# Substitutions in an antibody Fv directed at a sigma factor

The target is a sigma-70 family RNA polymerase sigma factor from Actinomycetota.

Target sequence: MHTEEEIQRAAKLAEASDPSGVPMDDTTDLRAIAEAVDRVRAGEARIRELVVLARANGRSWGEIGIALGVSRQAARERFTEKVGT

Starting Fv, with heavy and light chains each numbered sequentially: VH: EVQLQESGPSLVKPSQTLSLTCSVTGDSVSSTQWSWIRKFPGNKLEYMGYIDADGDTYYHPSLKSRISITRDTSKNQYYLQLNSVTTEDTATYYCASAIGDVWGAGTTVTVSS VL: DIVLTQSPATLSVTPGDSVSLSCRASQSIGKYLHWYQQKSHESPRLLIKYANQRMSGIPSRFSGSGSGTDFTLSINSVETEDFGMYFCQQLHTELRTFGGGTKLEIK

Predicted complex (target, then binder):
């Protein structure tokens, strides 16, 4: 996890962009954004793990597409690896 | 209970097409992914490919130019065709569920003049 | 390409010995590894799915462990019926690659 590093980076950028010399110790809004981004990334990673499991369990791309709310072809394209086959 | 049974020729000449049938009982050929796997002399297994419930196929890249896996839902069977065989295609061929919990007994195919 | 390297290639043991068979993946495959046993003149038999989930009907002396790249099949107190070939298979990618196998033989 790079949550701590992402939060640190957001705080650092806020300090660097101080437009008026106002104290920069209140980066709560930027840190909240970074935390929300982290949760989205974790959710996306979890979906990928679950798709791998579903395929290994014998699921079709059509079934996975229904769960994702996309077409069979869209599911296959999104999750078919371009690894050195 | 699910059962798989391979059928087809035991001897094929070089340059011909190897055609095998897997008969599925106790489950639908459209219910899950169904595989073809072969075992070479020397106890090496090769995963050849599969057909899924939607009819989508995946093939081992080394076989992609020569292999076809198809199915017939009315007969509850799926098939292997392997074109342009050589003696190096001599193996025992298995049909199996892709999960690997059900296998046919296997059929030995010899490629020889 | 995912390569599965099984070691040793042959393992000679006396019934009653406890053994470990290794399967190493060339890149991380999470827990997407199955173990099979194949005795002479039989089809492969799925022993362990997803690294550590023993299949119904498989004796408790068989166990699997590992994740990522290093996996182990352990057999506590080998019985005469356990001799044969053992294969690992990855299911992380659509290649569904098998390892080269380990032969477990009587000494």
């Amino acid at each position: 996890m790079h949550t701590e590093e992402e939060i640190q980076r957001a705080a650092k950028l806020a300090e660097a962009s101080d437009p008026s010399g106002v104290p920069m110790d209140d980066t709560t809004d930027l840190r909240a954004i970074a935390e929300a981004v982290d949760r989205v990334r974790a959710g996306e990673a979890r979906i990928r793990e679950l798709v791998v499991l579903a395929r290994a369990n014998g699921r079709s791309w059509g079934e996975i597409g229904i769960a994702l709310g996309v077409s069979r072809q869209a599911a296959r394209e999104r999750f078919t690896e371009k690894v050195g086959t | 209970e699910v059962q798989l049974q391979e059928s087809g020729p035991s001897l094929v000449k070089p340059s011909q097409t190897l055609s095998l049938t897997c008969s599925v009982t106790g489950d639908s050929v459209s219910s899950t992914q169904w595989s073809w796997i072969r075992k070479f002399p020397g106890n090496k297994l090769e995963y050849m490919g599969y057909i899924d419930a939607d009819g989508d196929t995946y093939y081992h890249p080394s076989l992609k130019s020569r292999i076809s896996i198809t199915r017939d839902t009315s007969k509850n069977q799926y098939y292997l065709q392997l074109n342009s065989v050589t003696t190096e295609d001599t193996a025992t061929y298995y049909c199996a569920s892709a999960i690997g919990d059900v296998w046919g007994a296997g059929t030995t195919v010899t490629v020889s003049s | 390409d995912i390569v599965l390297t099984q070691s040793p290639a042959t393992l000679s043991v006396t019934p009653g010995d406890s053994v470990s068979l290794s399967c190493r993946a060339s890149q991380s495959i999470g827990k997407y590894l199955h173990w099979y046993q194949q005795k002479s003149h039989e089809s492969p038999r799925l022993l362990i799915k997803y690294a550590n989930q023993r299949m119904s009907g498989i004796p408790s002396r068989f166990s699997g462990s590992g994740s990522g790249t290093d996996f182990t099949l352990s057999i506590n107190s080998v019985e005469t019926e356990d001799f044969g070939m053992y294969f690992c298979q990855q299911l992380h990618t659509e290649l569904r690659t098998f390892g080269g196998g380990t032969k477990l033989e009587i000494k």

All structures and outcomes described here are computed predictions, plausible but unverified by measurement.

## Round 1: light H92E

Light H92E gives a comparable predicted binder, so the starting design remains the current lead. Histidine and glutamate both only graze target Val52, and the added charge finds no partner.

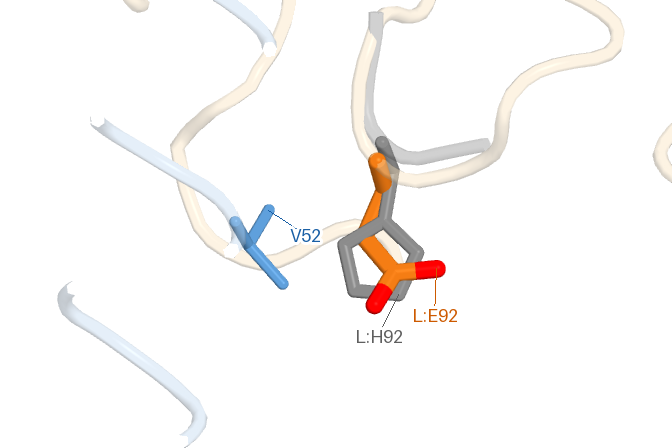
Light H92E beside target Val52, with the old side chain in gray, the new in orange and the target in blue. These views use one predicted model apiece and draw its polar contacts as dashes; only those that persist from model to model count as bonds in the text.

## Round 2: light L91I and E94P

With light L91I and E94P, predicted binding is essentially unchanged, and neither is kept. Isoleucine makes less contact with target Ala56 than leucine does, and proline gives up the salt bridge to target Arg55. Light Arg96 also ceases to sit close to that arginine, so reduced repulsion may offset these losses.

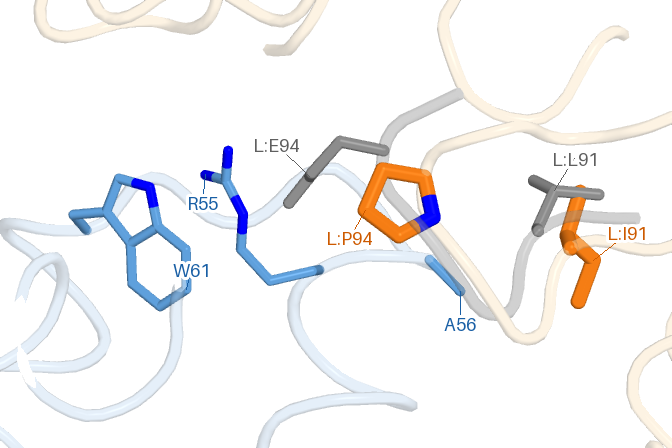
Light L91I and E94P with target Arg55, Ala56 and Trp61.

## Round 3: light G30S and T93V

Light G30S with T93V yields a better predicted binder, which becomes the current lead. Valine rests against target loop residue Glu81, which threonine hardly reaches, while light position 30 has no steady contact before or after. The closer packing may help, but neither substitution is tested alone.

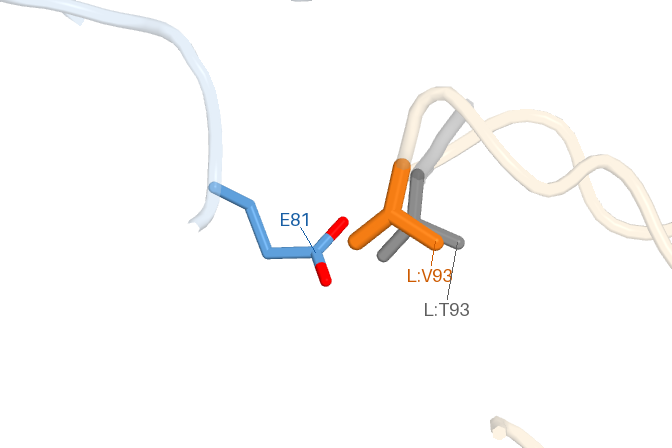
Light T93V beside target Glu81.

## Round 4: light Y50W

The light Y50W variant is a poorer predicted binder and is dropped. Tryptophan still lies against Leu53 and Ala56 on the target helix, but loses tyrosine's hydrogen bond to target Asn57. A larger ring apparently cannot replace that polar contact.

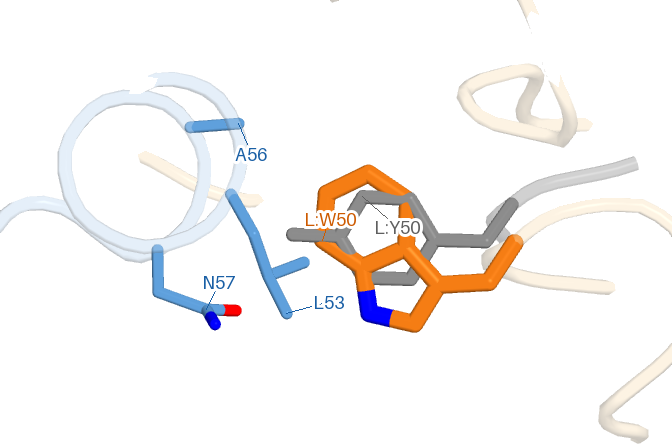
Light Y50W with target Leu53, Ala56 and Asn57.

## Round 5: light H92W and R96D

Combining light H92W and R96D produces a far poorer predicted binder, and the lead stands. In the lead, light His92 grazes target Val52, and light Arg96 hydrogen-bonds to the backbone of target Arg55 despite their like charges. The variant cannot be placed reliably on the target, so its contacts are unknown and the two effects cannot be separated.

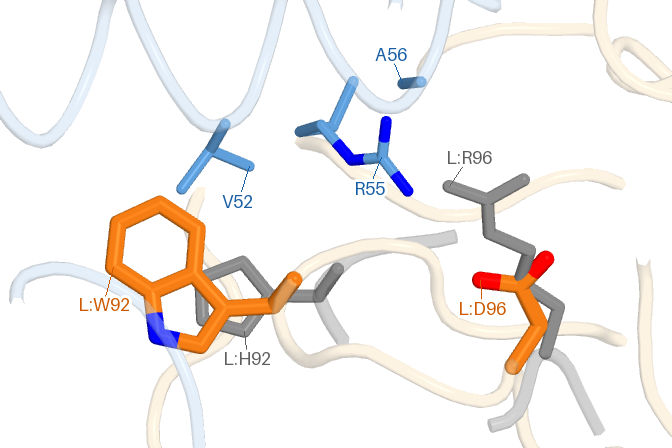
Light H92W and R96D with target Val52, Arg55 and Ala56.

## Round 6: light R96S

On its own, light R96S makes a far poorer predicted binder and is discarded. No dependable binding geometry emerges. Serine is probably too short to reach the backbone of target Arg55, which suggests that arginine's hydrogen bond there outweighs any charge repulsion.

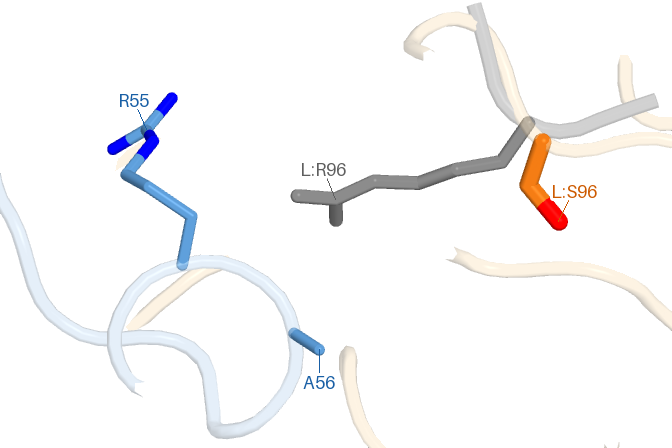
Light R96S near target Arg55 and Ala56.

## Round 7: heavy A53V

Heavy A53V results in a poorer predicted binder and is not retained. Valine presses more closely against target Ser60, but heavy Asp52 loses its packing there and heavy Asp54 its hydrogen bond. Heavy Thr32 also loses its bond to the target Gly58 backbone. The extra bulk seems to disturb its neighbours, and new hydrogen bonds from heavy Asp54 and Tyr58 to target Trp61 do not compensate.

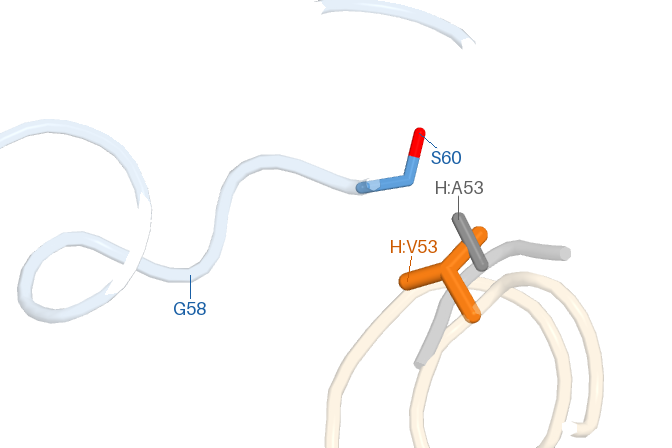
Heavy A53V with target Gly58 and Ser60.

## Round 8: heavy Q33Y and D56W

Together, heavy Q33Y and D56W give a poorer predicted binder, leaving the lead in place. Tyrosine keeps glutamine's hydrogen bond to the target backbone at Arg55, but those at Gly58 and Arg59 disappear. Tryptophan lies against target Arg76 without aspartate's salt bridges to Arg72 and Arg76, and heavy Asp54 loses its bond to target Ser60. Lost charge pairing is a plausible cause, though it is not isolated.

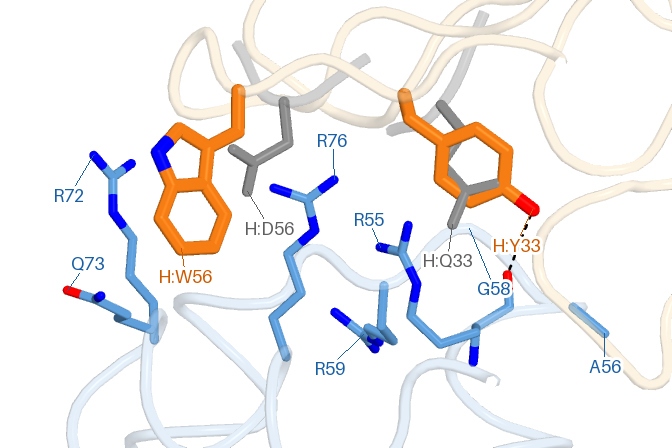
Heavy Q33Y and D56W amid target Arg55, Gly58, Arg59, Arg72 and Arg76.

## Round 9: heavy D56G and light Y50W

Heavy D56G paired with light Y50W is a far poorer predicted binder and is set aside. The complex has no reliable arrangement. Because the decline exceeds that of Y50W alone, removing the carboxylate that pairs with target Arg72 and Arg76 probably adds to the damage.

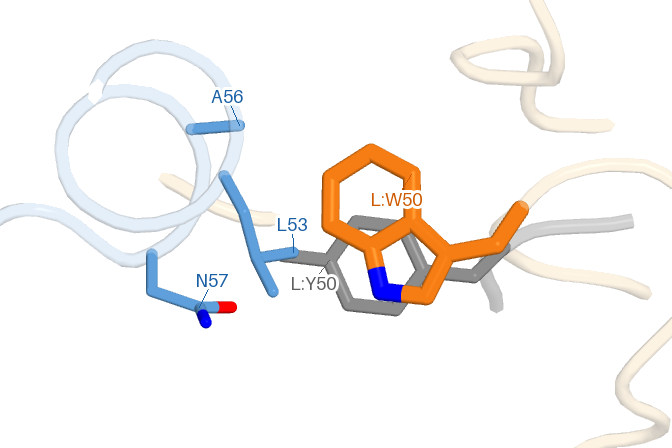
Light Y50W facing target Leu53, Ala56 and Asn57.

## Round 10: heavy Q33L

With heavy Q33L, the design is a better predicted binder and takes over as the current lead. Leucine stays against target Gly58, although the hydrogen bonds to the target backbone at Arg55, Gly58 and Arg59 vanish. The close approach of like charges between light Arg96 and target Arg55 also disappears. That relief may contribute, as may the lower cost of burying a nonpolar side chain.

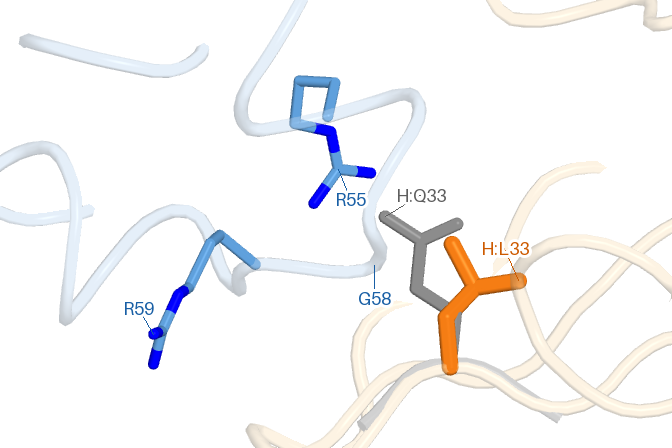
Heavy Q33L with target Arg55, Gly58 and Arg59.

## Round 11: light Y32M and L91M

Light Y32M and L91M leave predicted binding about level and are not adopted. Light Met32 preserves the packing against target Val52 and Leu53 but lacks tyrosine's bond to the Glu49 backbone, while light Met91 still meets target Ala56. Nonpolar contact may therefore matter more here than that hydrogen bond.

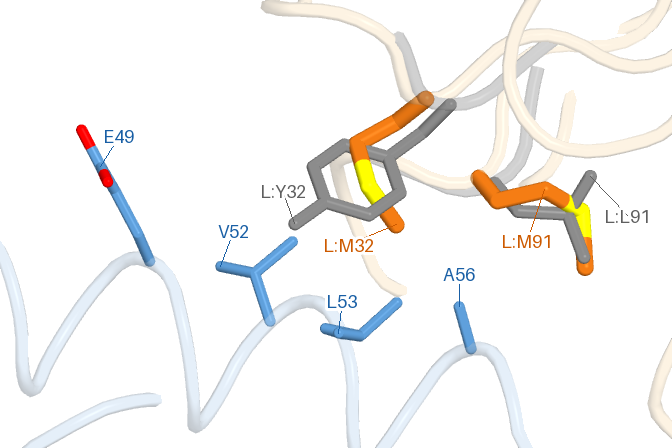
Light Y32M and L91M along target Glu49, Val52, Leu53 and Ala56.

## Round 12: heavy T57V and light R96S

The pairing of heavy T57V and light R96S is a far poorer predicted binder, so the lead holds. In the lead, heavy Thr57 bonds through its backbone to target Arg76, and light Arg96 bonds to the target backbone at Arg55 and Ala56. The variant has no trustworthy placement, but R96S alone does the same, so little is learned about T57V.

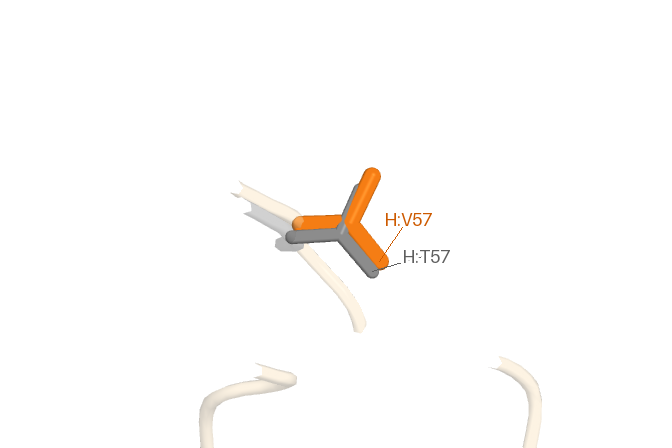
Heavy T57V, with no target residue near enough to be drawn.

## Round 13: heavy T57E and light H92M

Heavy T57E with light H92M is neither a better nor a poorer predicted binder, and the lead is unchanged. The bond from heavy position 57 to target Arg76 survives, as suits a main-chain contact. Methionine, like histidine, only brushes target Val52. Added packing between heavy Asp56 and target Arg72 brings no evident gain.

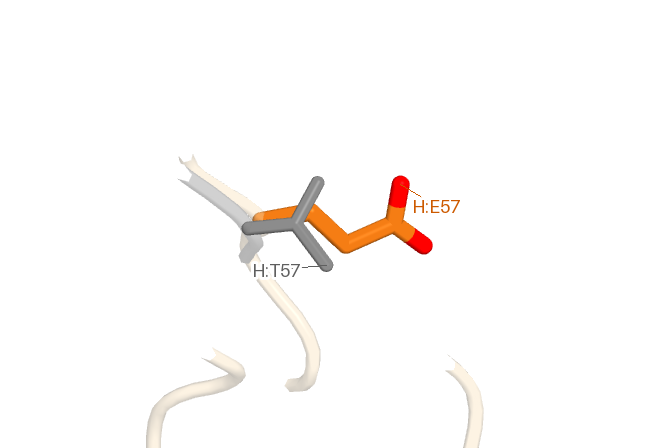
Heavy T57E, with no target residue within drawing distance.

## Round 14: light Y50W and L91M

Introducing light Y50W and L91M gives a poorer predicted binder, which is not kept. Packing against target Leu53 and Ala56 persists, but the hydrogen bond to target Asn57 is again missing. The resemblance to round 4 points to tryptophan as the likely cause.

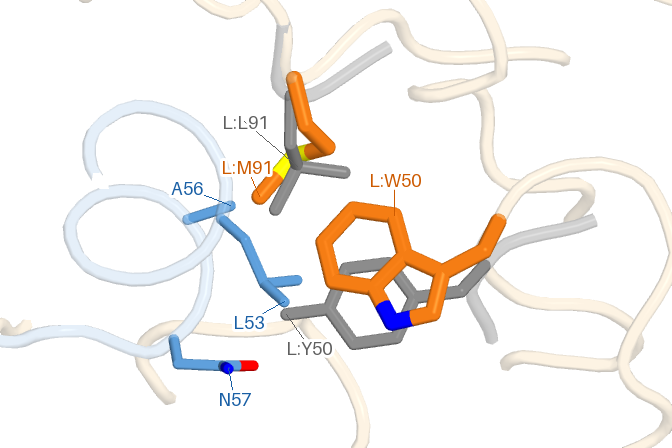
Light Y50W and L91M with target Leu53, Ala56 and Asn57.

## Round 15: light Y32F and H92Y

Light Y32F and H92Y make a better predicted binder, and both enter the current lead. Phenylalanine exchanges the hydrogen bond to the target Glu49 backbone for packing against that residue, and still covers target Val52 and Leu53. Light Tyr92 settles against Val52, which histidine only skims. Fuller coverage of this hydrophobic helix face may explain the gain, which belongs to the pair.

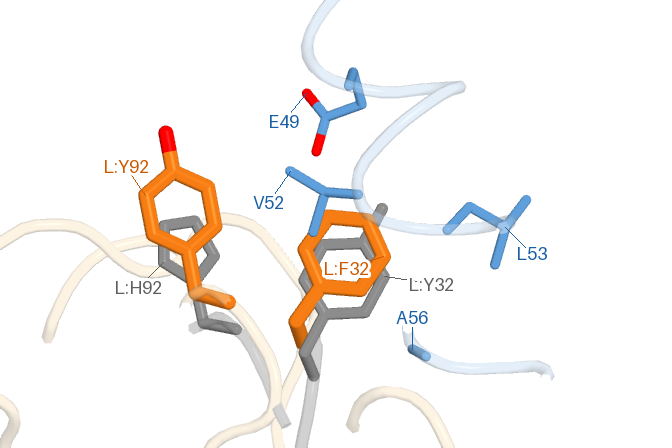
Light Y32F and H92Y along target Glu49, Val52, Leu53 and Ala56.

## Round 16: heavy A53G and I99T

Heavy A53G plus I99T amounts to a similar predicted binder, and neither is carried forward. Glycine, like alanine, scarcely meets target Ser60, and threonine takes over isoleucine's contact with target Asn57. A new main-chain hydrogen bond between heavy Leu33 and target Gly58 makes no apparent difference.

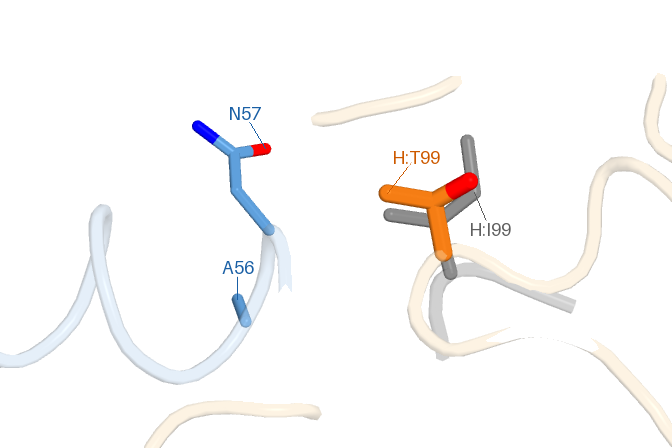
Heavy I99T near target Ala56 and Asn57.

## Round 17: light Y50R and R96S

With light Y50R and R96S, the design is a far poorer predicted binder and is rejected. Light Arg50 retains contact with target Leu53 but not Ala56 or Asn57, light Ser96 has no steady contact, and light Leu91 loses its packing against Ala56. New packing of heavy Tyr50 on target Arg55 and heavy Asp56 on target Trp61 does not rescue it. Losing the Arg96 backbone bond could alone account for a decline this large.

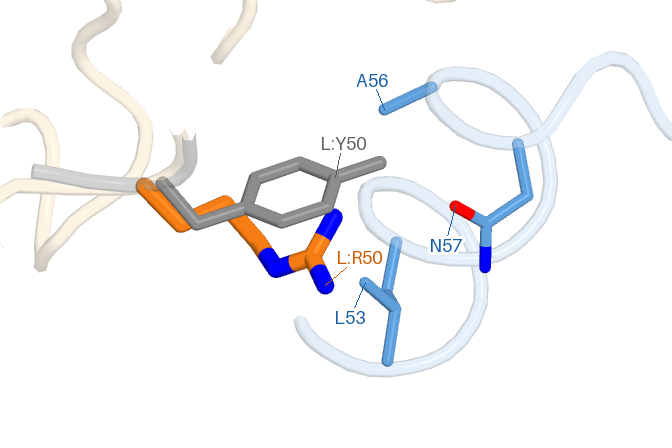
Light Y50R with target Leu53, Ala56 and Asn57.

## Round 18: heavy I99T and light L91V

Heavy I99T and light L91V yield a roughly equivalent predicted binder, so the lead stays. Threonine maintains the contact with target Asn57 and valine that with target Ala56, suggesting that both sites accept somewhat smaller side chains.

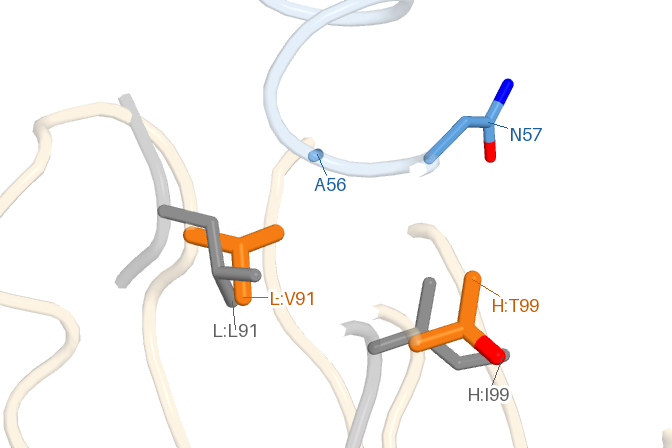
Heavy I99T and light L91V with target Ala56 and Asn57.

## The design with heavy Q33L and light G30S, Y32F, H92Y and T93V

The best design is the lead from round 15, a far better predicted binder than the start, with a confidently modelled interface. In this complex light Ser30 hydrogen-bonds to target Glu49, a contact not seen when the serine is first introduced.

Final sequences: VH: EVQLQESGPSLVKPSQTLSLTCSVTGDSVSSTLWSWIRKFPGNKLEYMGYIDADGDTYYHPSLKSRISITRDTSKNQYYLQLNSVTTEDTATYYCASAIGDVWGAGTTVTVSS VL: DIVLTQSPATLSVTPGDSVSLSCRASQSISKFLHWYQQKSHESPRLLIKYANQRMSGIPSRFSGSGSGTDFTLSINSVETEDFGMYFCQQLYVELRTFGGGTKLEIK

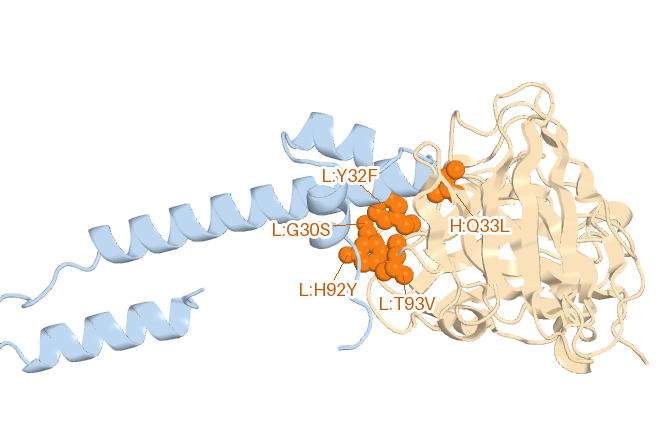
The final complex, with the target in pale blue, the binder in pale orange and the substituted side chains as orange spheres.

## What the target wants from a binder

Along the target helix from Glu49 to Asn57, the predictions favor aromatic cover for Val52 and Leu53, supplied by light Phe32 and Tyr92 together, and a tyrosine at light 50 that both packs and hydrogen-bonds to Asn57. The clearest preference is for light Arg96, which reaches the target Arg55 backbone.

On the heavy chain, they favor nonpolar leucine at position 33 against target Gly58, a small residue at 53 beside target Ser60, and aspartate at 56 facing target Arg72 and Arg76. Heavy Tyr50 and Asp52 engage target Arg55, and heavy Asp54 bonds to target Ser60 and Gly62, although none of these binder residues is varied. Light 91 and heavy 99 tolerate modest changes, and the light Glu94 salt bridge appears dispensable in the one pairing tried.

The predictions argue against replacing light Arg96, placing tryptophan at light 50, enlarging heavy 53 and, on the evidence of paired substitutions only, removing the charge at heavy 56.